Engineer: The target is GcvR, the glycine cleavage system transcriptional antiactivator from Desulfovibrio: MKKLTISFLGRDCPGIVSAVSQILGQTGCNIIEVTQTILCGEFAAIFIVQAPENVTEESLHSQLALGLVDAKLDLSVLVRPAVEGRWEDSVVSQPFVVTVDGPDRPGLIAAMSRVFARHGVNIDSLKAVLGQEHSNHALFVFEVKVPEKADLGRLRRELASEGQAQGLRVSVQHRDIFEAVHRIGSF

The starting design is a 68-residue minibinder: SKDKKIVLILLYLYQSIPVTTEEEEIELMREILKYAKENLSEKAYKELIELLRKYGYASVVDKVLKEQ

Predicted structure:
């Protein structure tokens, strides 16, 4: 048995997971882990499966692609070997939320991401909350993992300096504090 | 409790206010700890310090505590 990573991307509709699961079962694959999301009508998912040795990446891709067409599902599929020893498994980290608030500018995400990369910070998710109609105001919320050995003070200061250079307010909160305050502020 | 809410608010404020230099960071921590010492029970003040250390600010907290 071997582990494979299968990614799907395309138009969202009812029945995708059911169809995919059925095709995977027909090939003898066992689903170990699934993560999915829907964004503006687009479906994206990653499946980790355990496959029989005689199932190749190419044969599984062909069977999935054919099965998706037969089910009239508008999805692309990518099959890759699963890799052990992922970056996350080797790094002790803590979850933080970085909020960027101010004028919406080209290159904002790239600038913040460069600072994160310099400090070994992995971005788990990024959400953009556009301002009111007729506003060039933007709110970006980065959910990140900061290595415990990283210099949090320097990271914080570099994020703030980058924000100040672009007229943006940047805050860095531990996820526990962000969630606690969000709950208080929502009433 | 009231003290627990104040601890949360101080953690949030410290983390929310952007600082661009180490001097600004230390000054902000100094103000946070001064307010906490004046307005929290000793137990809650110590809890705030432990949470600041837990959340990655031990170096700054300990620098300010040495001043005292």
């Amino acid at each position: 048995m071997k582990k494979l990573t299968i990614s799907f991307l395309g138009r969202d509709c009812p029945g995708i997971v059911s169809a995919v699961s059925q095709i995977l079962g027909q090939t003898g694959c066992n689903i170990i882990e699934v993560t999915q999301t829907i964004l503006c009508g687009e479906f994206a998912a990653i499946f980790i499966v355990q496959a029989p040795e005689n199932v190749t990446e190419e044969s599984l891709h062909s069977q999935l692609a054919l099965g998706l067409v037969d089910a009239k599902l508008d999805l692309s599929v990518l099959v890759r070997p699963a890799v052990e020893g992922r970056w996350e498994d080797s790094v002790v980290s803590q979850p933080f939320v970085v909020t960027v608030d101010g004028p919406d500018r080209p290159g904002l995400i790239a600038a913040m991401s460069r600072v994160f990369a310099r400090h070994g910070v992995n971005i788990d998710s990024l959400k953009a909350v556009l301002g009111q109609e007729h506003s060039n105001h933007a709110l970006f919320v980065f959910e990140v993992k900061v290595p415990e050995k990283a210099d949090l003070g320097r990271l914080r200061r570099e994020l703030a300096s980058e924000g100040q250079a672009q007229g943006l307010r940047v805050s860095v909160q531990h996820r526990d504090i962000f969630e606690a305050v969000h709950r208080i502020g929502s009433f | 409790s009231k003290d627990k809410k104040i601890v949360l608010i101080l953690l949030y404020l410290y983390q929310s206010i952007p600082v661009t230099t180490e001097e600004e960071e230390i000054e902000l921590m100094r103000e946070i700890l001064k307010y906490a010492k004046e307005n929290l029970s000793e137990k809650a003040y110590k809890e705030l310090i432990e949470l600041l250390r837990k959340y990655g600010y031990a170096s700054v907290v300990d620098k300010v505590l040495k001043e005292q």

Where does it sit?

Analyst: On target strand residues 169–174 and the helices on either side. The binder's first helix lays L8, L11 and Y12 against a hydrophobic patch formed by target I177, A180 and V181. Binder Q15 and S16 hydrogen-bond to the strand, while Y14 and the following loop hold target R156. Residues numbered above 68 are always the target's. All structures and effects on binding here are computed, not measured.

Engineer: Does Y57D improve the predicted fit to the target?

Analyst: No, predicted binding worsens. Y57, in the binder's fourth helix, rests against target L152. Aspartate gives that up for contact with G153 and a salt bridge to R157, but lies near the like charge of D151. Binder Q15, V19 and K54 also lose contacts. The new bridge apparently cannot cover these costs.

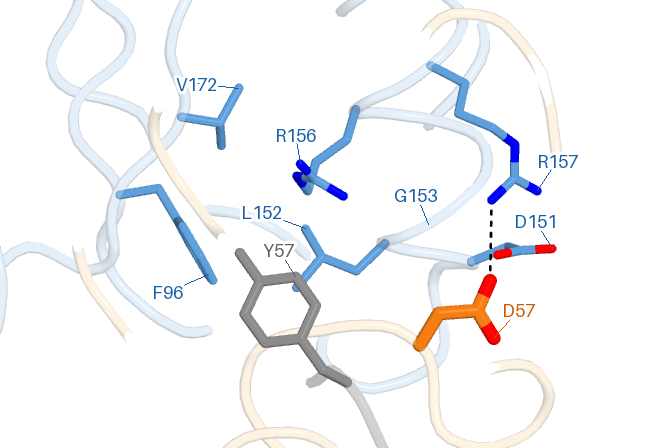
Y57D near target D151, L152, G153 and R157, with the old side chain gray, the new one orange and target residues blue. Here and below, any dashes link polar atoms that lie close in one sampled model; the text counts only contacts that most of the models share.

Engineer: Rate L8I/E22R as positive, negative or null for predicted affinity.

Analyst: Positive, most likely, and this mutant becomes the incumbent. Isoleucine keeps only A180 of leucine's hydrophobic partners. In the second helix, R22 lies against target R157, which glutamate only grazed, despite their like charges. Binder E25 loses its salt bridge to R156. These contacts don't explain the gain, and neither replacement can be credited alone.

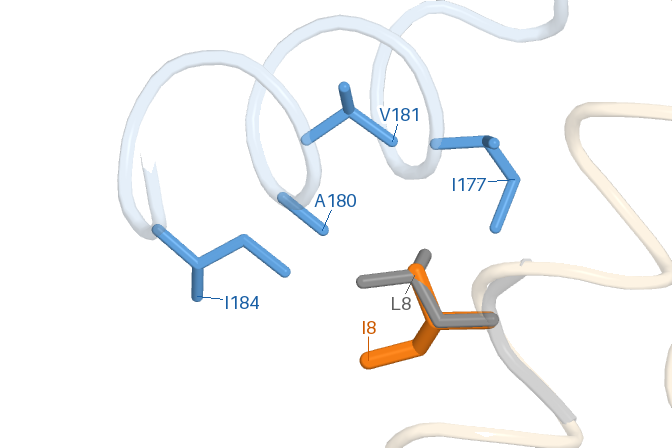
L8I beside target I177, A180, V181 and I184.

Engineer: Is Y57V predicted to improve on the incumbent?

Analyst: No, it is a large step backward. Valine hardly reaches target L152, and the binder's I17 and V19 let go of R156, although I8 and E25 gain contacts. Taken with the aspartate result, this suggests position 57 needs a large side chain to reach L152.

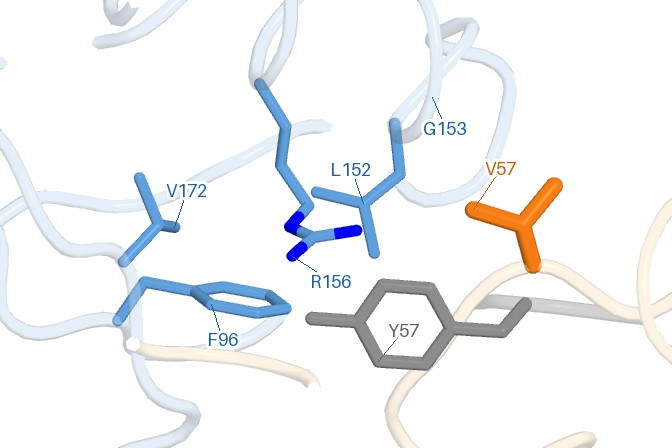
Y57V with target L152, G153 and R156.

Engineer: Tell me whether Q15T affects binding.

Analyst: It seems to: predicted binding improves, giving a new incumbent. Both residues pair their backbone with target V172. Glutamine reaches on to the H174 backbone, whereas the shorter threonine hydrogen-bonds to Q173. Binder I8 gains V181, and K54 loses its bond to Q94. A compact polar residue may seat the helix better against the strand.

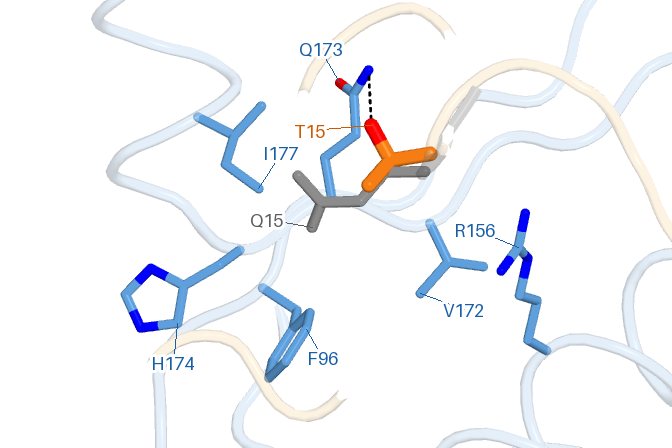
Q15T against target V172, Q173 and H174.

Engineer: Is Y12N/S16T predicted to bind more strongly?

Analyst: Yes, it appears to, and it takes over as incumbent. Asparagine trades tyrosine's packing against target Q173 for a hydrogen bond, still touching V181. T16 gives up serine's bond to Q173, but nestles against S171 and Q173 and makes a backbone hydrogen bond with R169. The pair seems to engage more of the strand, though their shares can't be separated.

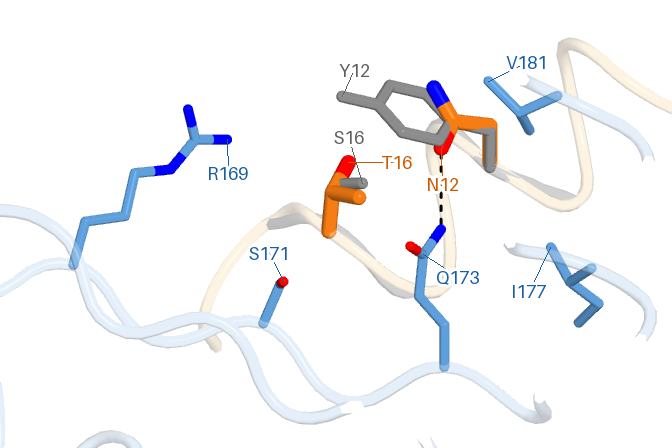
Y12N and S16T with target R169, S171, Q173 and V181.

Engineer: Claim: N12Y/T20M is a better binder than the incumbent. Agree or disagree?

Analyst: Disagree; it is predicted to bind far worse. Tyrosine keeps V181 but forfeits the hydrogen bond to target Q173, and binder T16 slips off Q173 too. Methionine in the loop extends from A160 to S161 and Q164. Loosening the hold on Q173 is a plausible cause, but methionine could also be responsible.

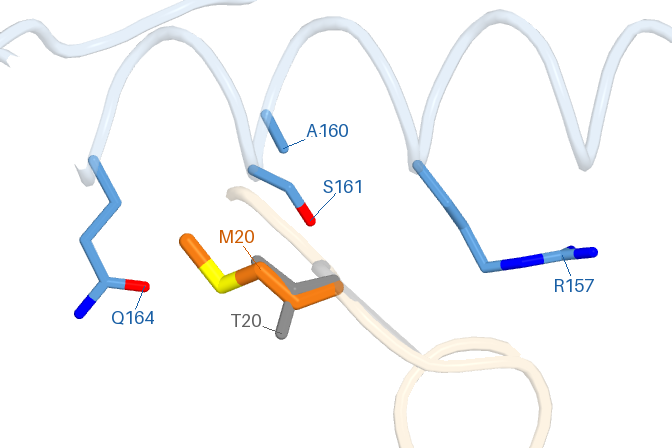
T20M near target A160, S161 and Q164.

Engineer: Does T15V/E25Q make the modelled interface more complementary?

Analyst: No, predicted binding is much worse, and the binder can't be placed reliably. Valine resembles threonine in shape but lacks the hydroxyl for bonding to target Q173. Glutamine lacks the charge behind E25's salt bridge to R157. Without a trustworthy structure, either explanation is conjecture.

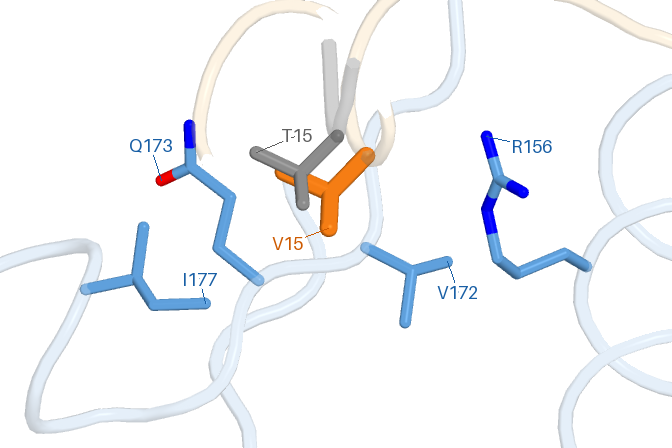
T15V with target V172, Q173 and I177.

Engineer: Is I9L positive, negative or null for predicted affinity?

Analyst: Null, most likely, so the incumbent stays. Leucine settles against target I184, which isoleucine only brushes, and binder T20 picks up S161. Extra contact at this edge of the hydrophobic patch seems to be worth little.

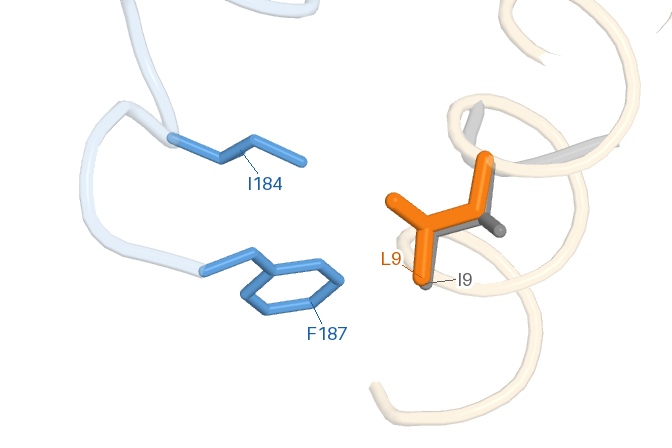
I9L beside target I184 and F187.

Engineer: Would Y14F/E25D be an improvement on the incumbent?

Analyst: No, the prediction is a major step backward, with no dependable placement of the binder. Phenylalanine removes the hydroxyl that lets Y14 hydrogen-bond to target R156. Aspartate keeps E25's charge but has less reach toward R157. Which matters more is unresolved.

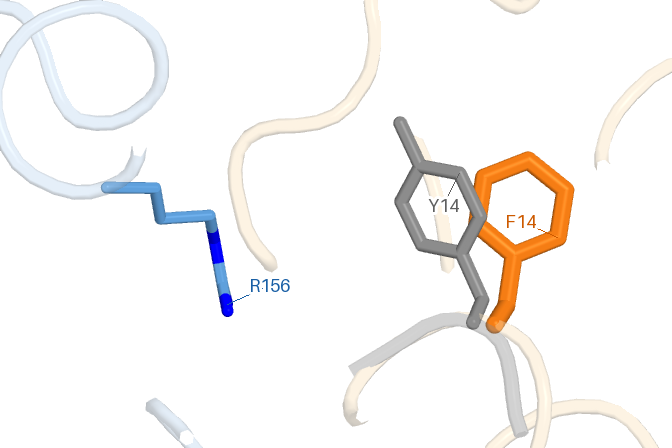
Y14F beside target R156.

Engineer: Does L11F affect how the binder binds?

Analyst: It seems to: predicted binding weakens sharply. Phenylalanine sits against target I177 just as leucine does, and binder T20 gains S161, so the contacts don't account for the drop. The rigid ring may simply fit less well between the helices.

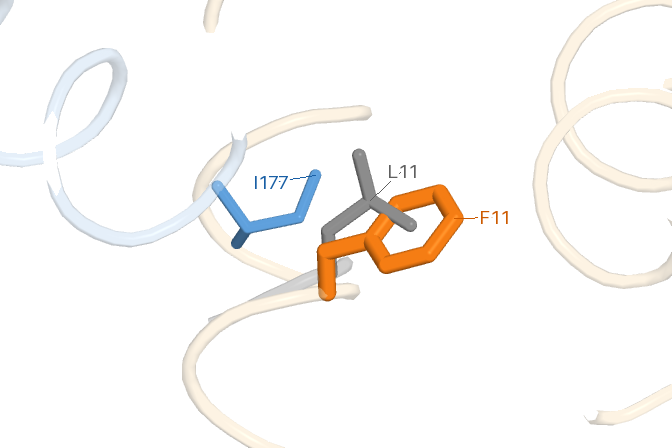
L11F against target I177.

Engineer: Is T15E expected to bind more strongly?

Analyst: No, it appears to bind more weakly. Glutamate keeps the backbone pairing with target V172 and reaches I177 and the H174 backbone, but loses the hydrogen bond to Q173. Binder K54 regains Q94, while I8 leaves V181, and I17 and V19 release R156. The longer side chain may shift the binder on the site.

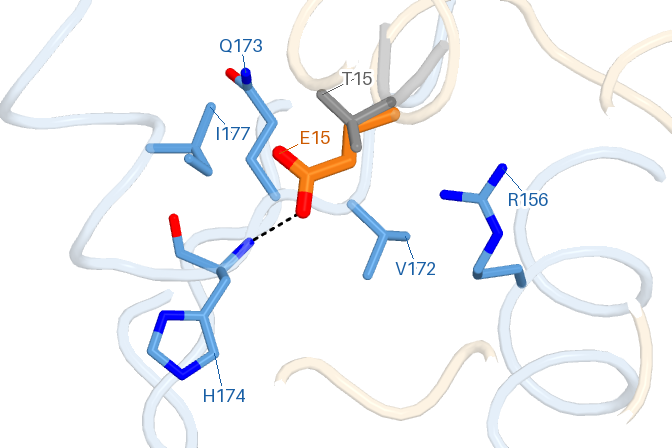
T15E with target V172, Q173, H174 and I177.

Engineer: Claim: L11N binds better than the incumbent. Do you agree?

Analyst: I disagree; predicted binding is far worse. Asparagine still touches target I177, and T20 again gains S161, so the contacts alone say little. A polar amide is probably a poor partner for isoleucine. With phenylalanine also losing, both shape and hydrophobicity seem to matter here.

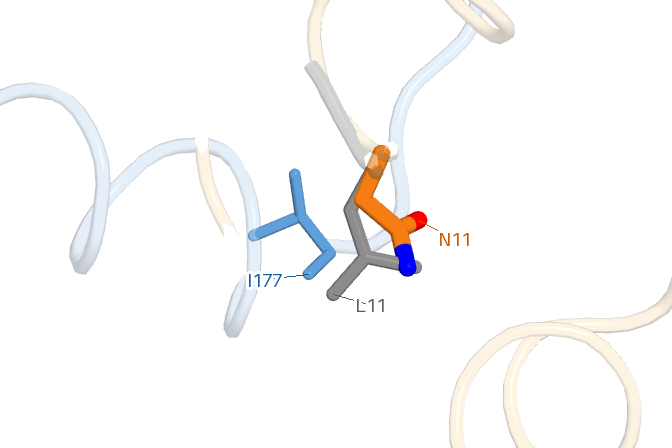
L11N against target I177.

Engineer: Does T16A/Y55F improve complementarity?

Analyst: No, computed binding worsens greatly. Alanine only skims the target strand, losing threonine's fit against S171 and Q173 and its backbone bond with R169. In the third helix, F55 preserves tyrosine's contacts with H174, D176 and I177, but cannot hydrogen-bond to D176. Either loss could be the costly one.

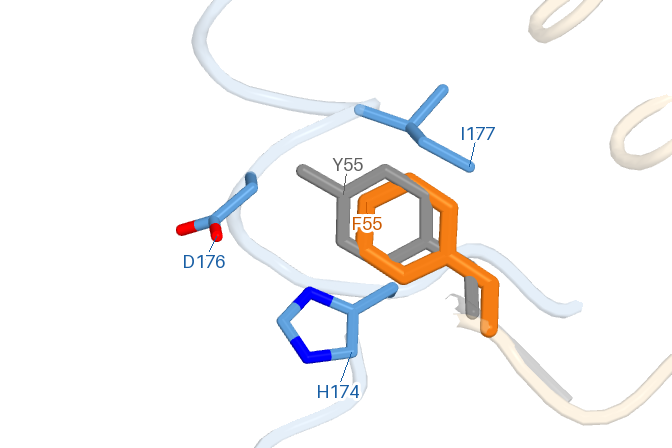
Y55F with target H174, D176 and I177.

Engineer: How would you rate Y14K/R22E for predicted affinity?

Analyst: Strongly negative, most likely. Lysine makes no lasting contact where tyrosine held target R156, and its positive charge would be unwelcome there. E22 only grazes R157. Binder E25 and G56 pick up R156, but I17 and V19 lose it, and Y57 leaves L152. Y14 may organize this region, although the reversal at 22 could contribute.

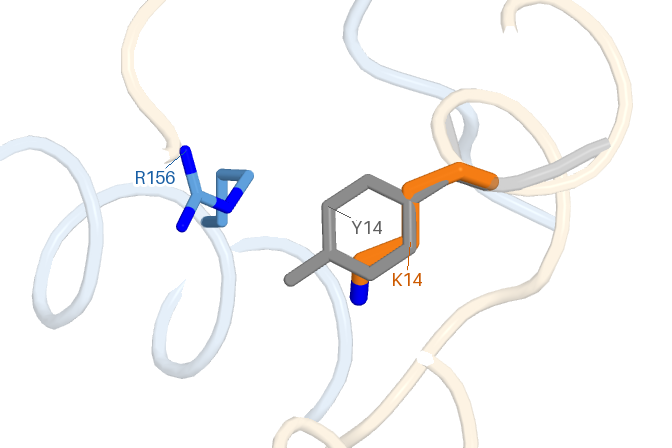
Y14K beside target R156.

Engineer: Is Y14F/T15Q predicted to beat the incumbent?

Analyst: No, it is a step backward. F14 retains the backbone bond and packing with target R156, but not the side-chain hydrogen bond. Q15 behaves much like glutamate, reaching H174 and I177 while giving up the bond to Q173. Among other shifts, binder I8 and V19 again lose contacts. This fits threonine's earlier advantage over glutamine, so the missing tyrosine hydroxyl's own cost remains uncertain.

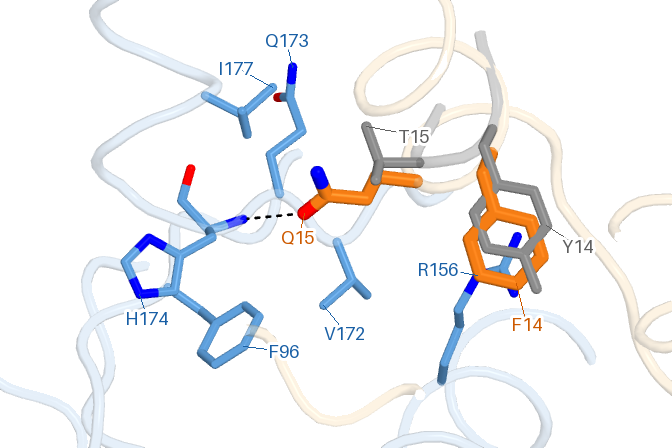
Y14F and T15Q with target R156, V172, Q173 and H174.

Engineer: Tell me whether L11A/Y14K changes binding.

Analyst: It seems to: predicted binding weakens drastically, and no reliable binding position emerges. Alanine offers target I177 little surface, and lysine replaces the ring that held R156. Both positions have featured in earlier losses, so either could be to blame.

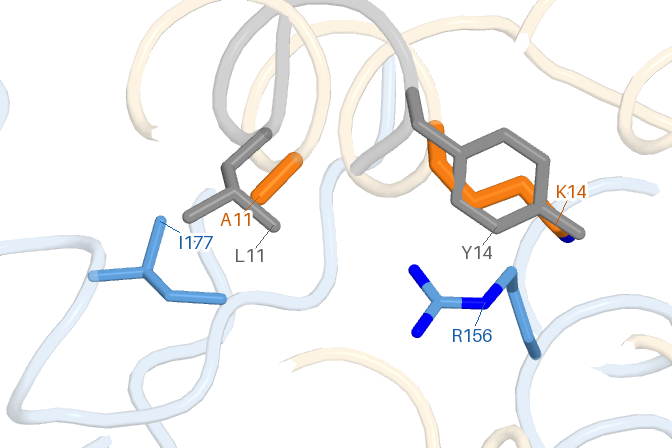
L11A and Y14K with target R156 and I177.

Engineer: Is E25A predicted to bind more strongly?

Analyst: No, it appears comparable, and the incumbent stands. Alanine drops the salt bridge to target R157 and forms no lasting contact in its place. That bridge therefore looks dispensable. This turns suspicion toward T15V and Y14F in the earlier pairs, without clearing glutamine or aspartate at 25.

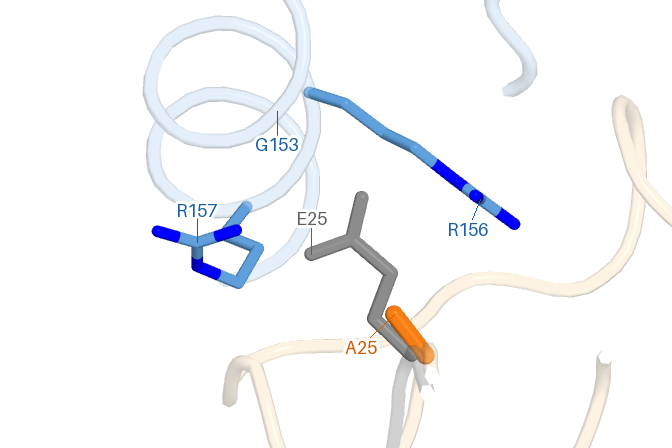
E25A near target G153, R156 and R157.

Engineer: Which design comes out best overall?

Analyst: The one carrying L8I/Y12N/Q15T/S16T/E22R. It is predicted to bind far better than the starting design, with a confidently modelled interface: SKDKKIVIILLNLYTTIPVTTREEEIELMREILKYAKENLSEKAYKELIELLRKYGYASVVDKVLKEQ

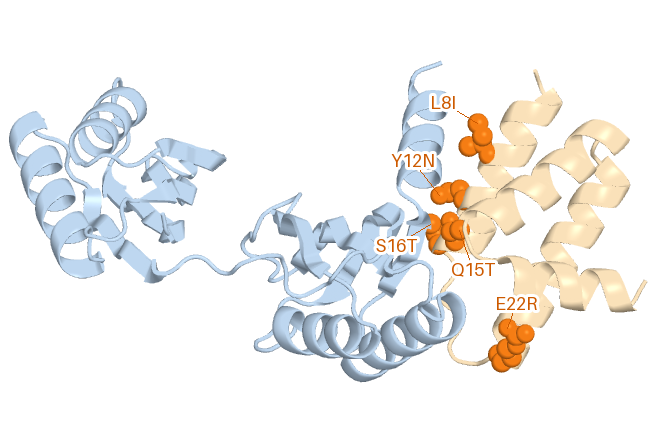
The final complex, with the target pale blue, the binder pale orange and side chains that differ from the start as orange spheres.

Engineer: What does this target want from a binder?

Analyst: The predictions favor compact polar residues along the target strand. Binder T15 pairs its backbone with V172 and hydrogen-bonds to Q173, and longer glutamine or glutamate does worse. N12 and T16, supported as a pair, add contacts from R169 to Q173.

On the hydrophobic patch, they favor aliphatic side chains: leucine at 11 against target I177, with I8 alongside. Avoid phenylalanine or asparagine at 11.

They also favor keeping the tyrosines: Y57 against target L152, Y14 on R156 and Y55 bonded to D176. Avoid small residues at 57; the evidence for 14 and 55 comes only from paired replacements. Extra contacts are not enough in themselves, since neither closer packing on I184 nor E25's salt bridge to R157 makes an appreciable predicted difference.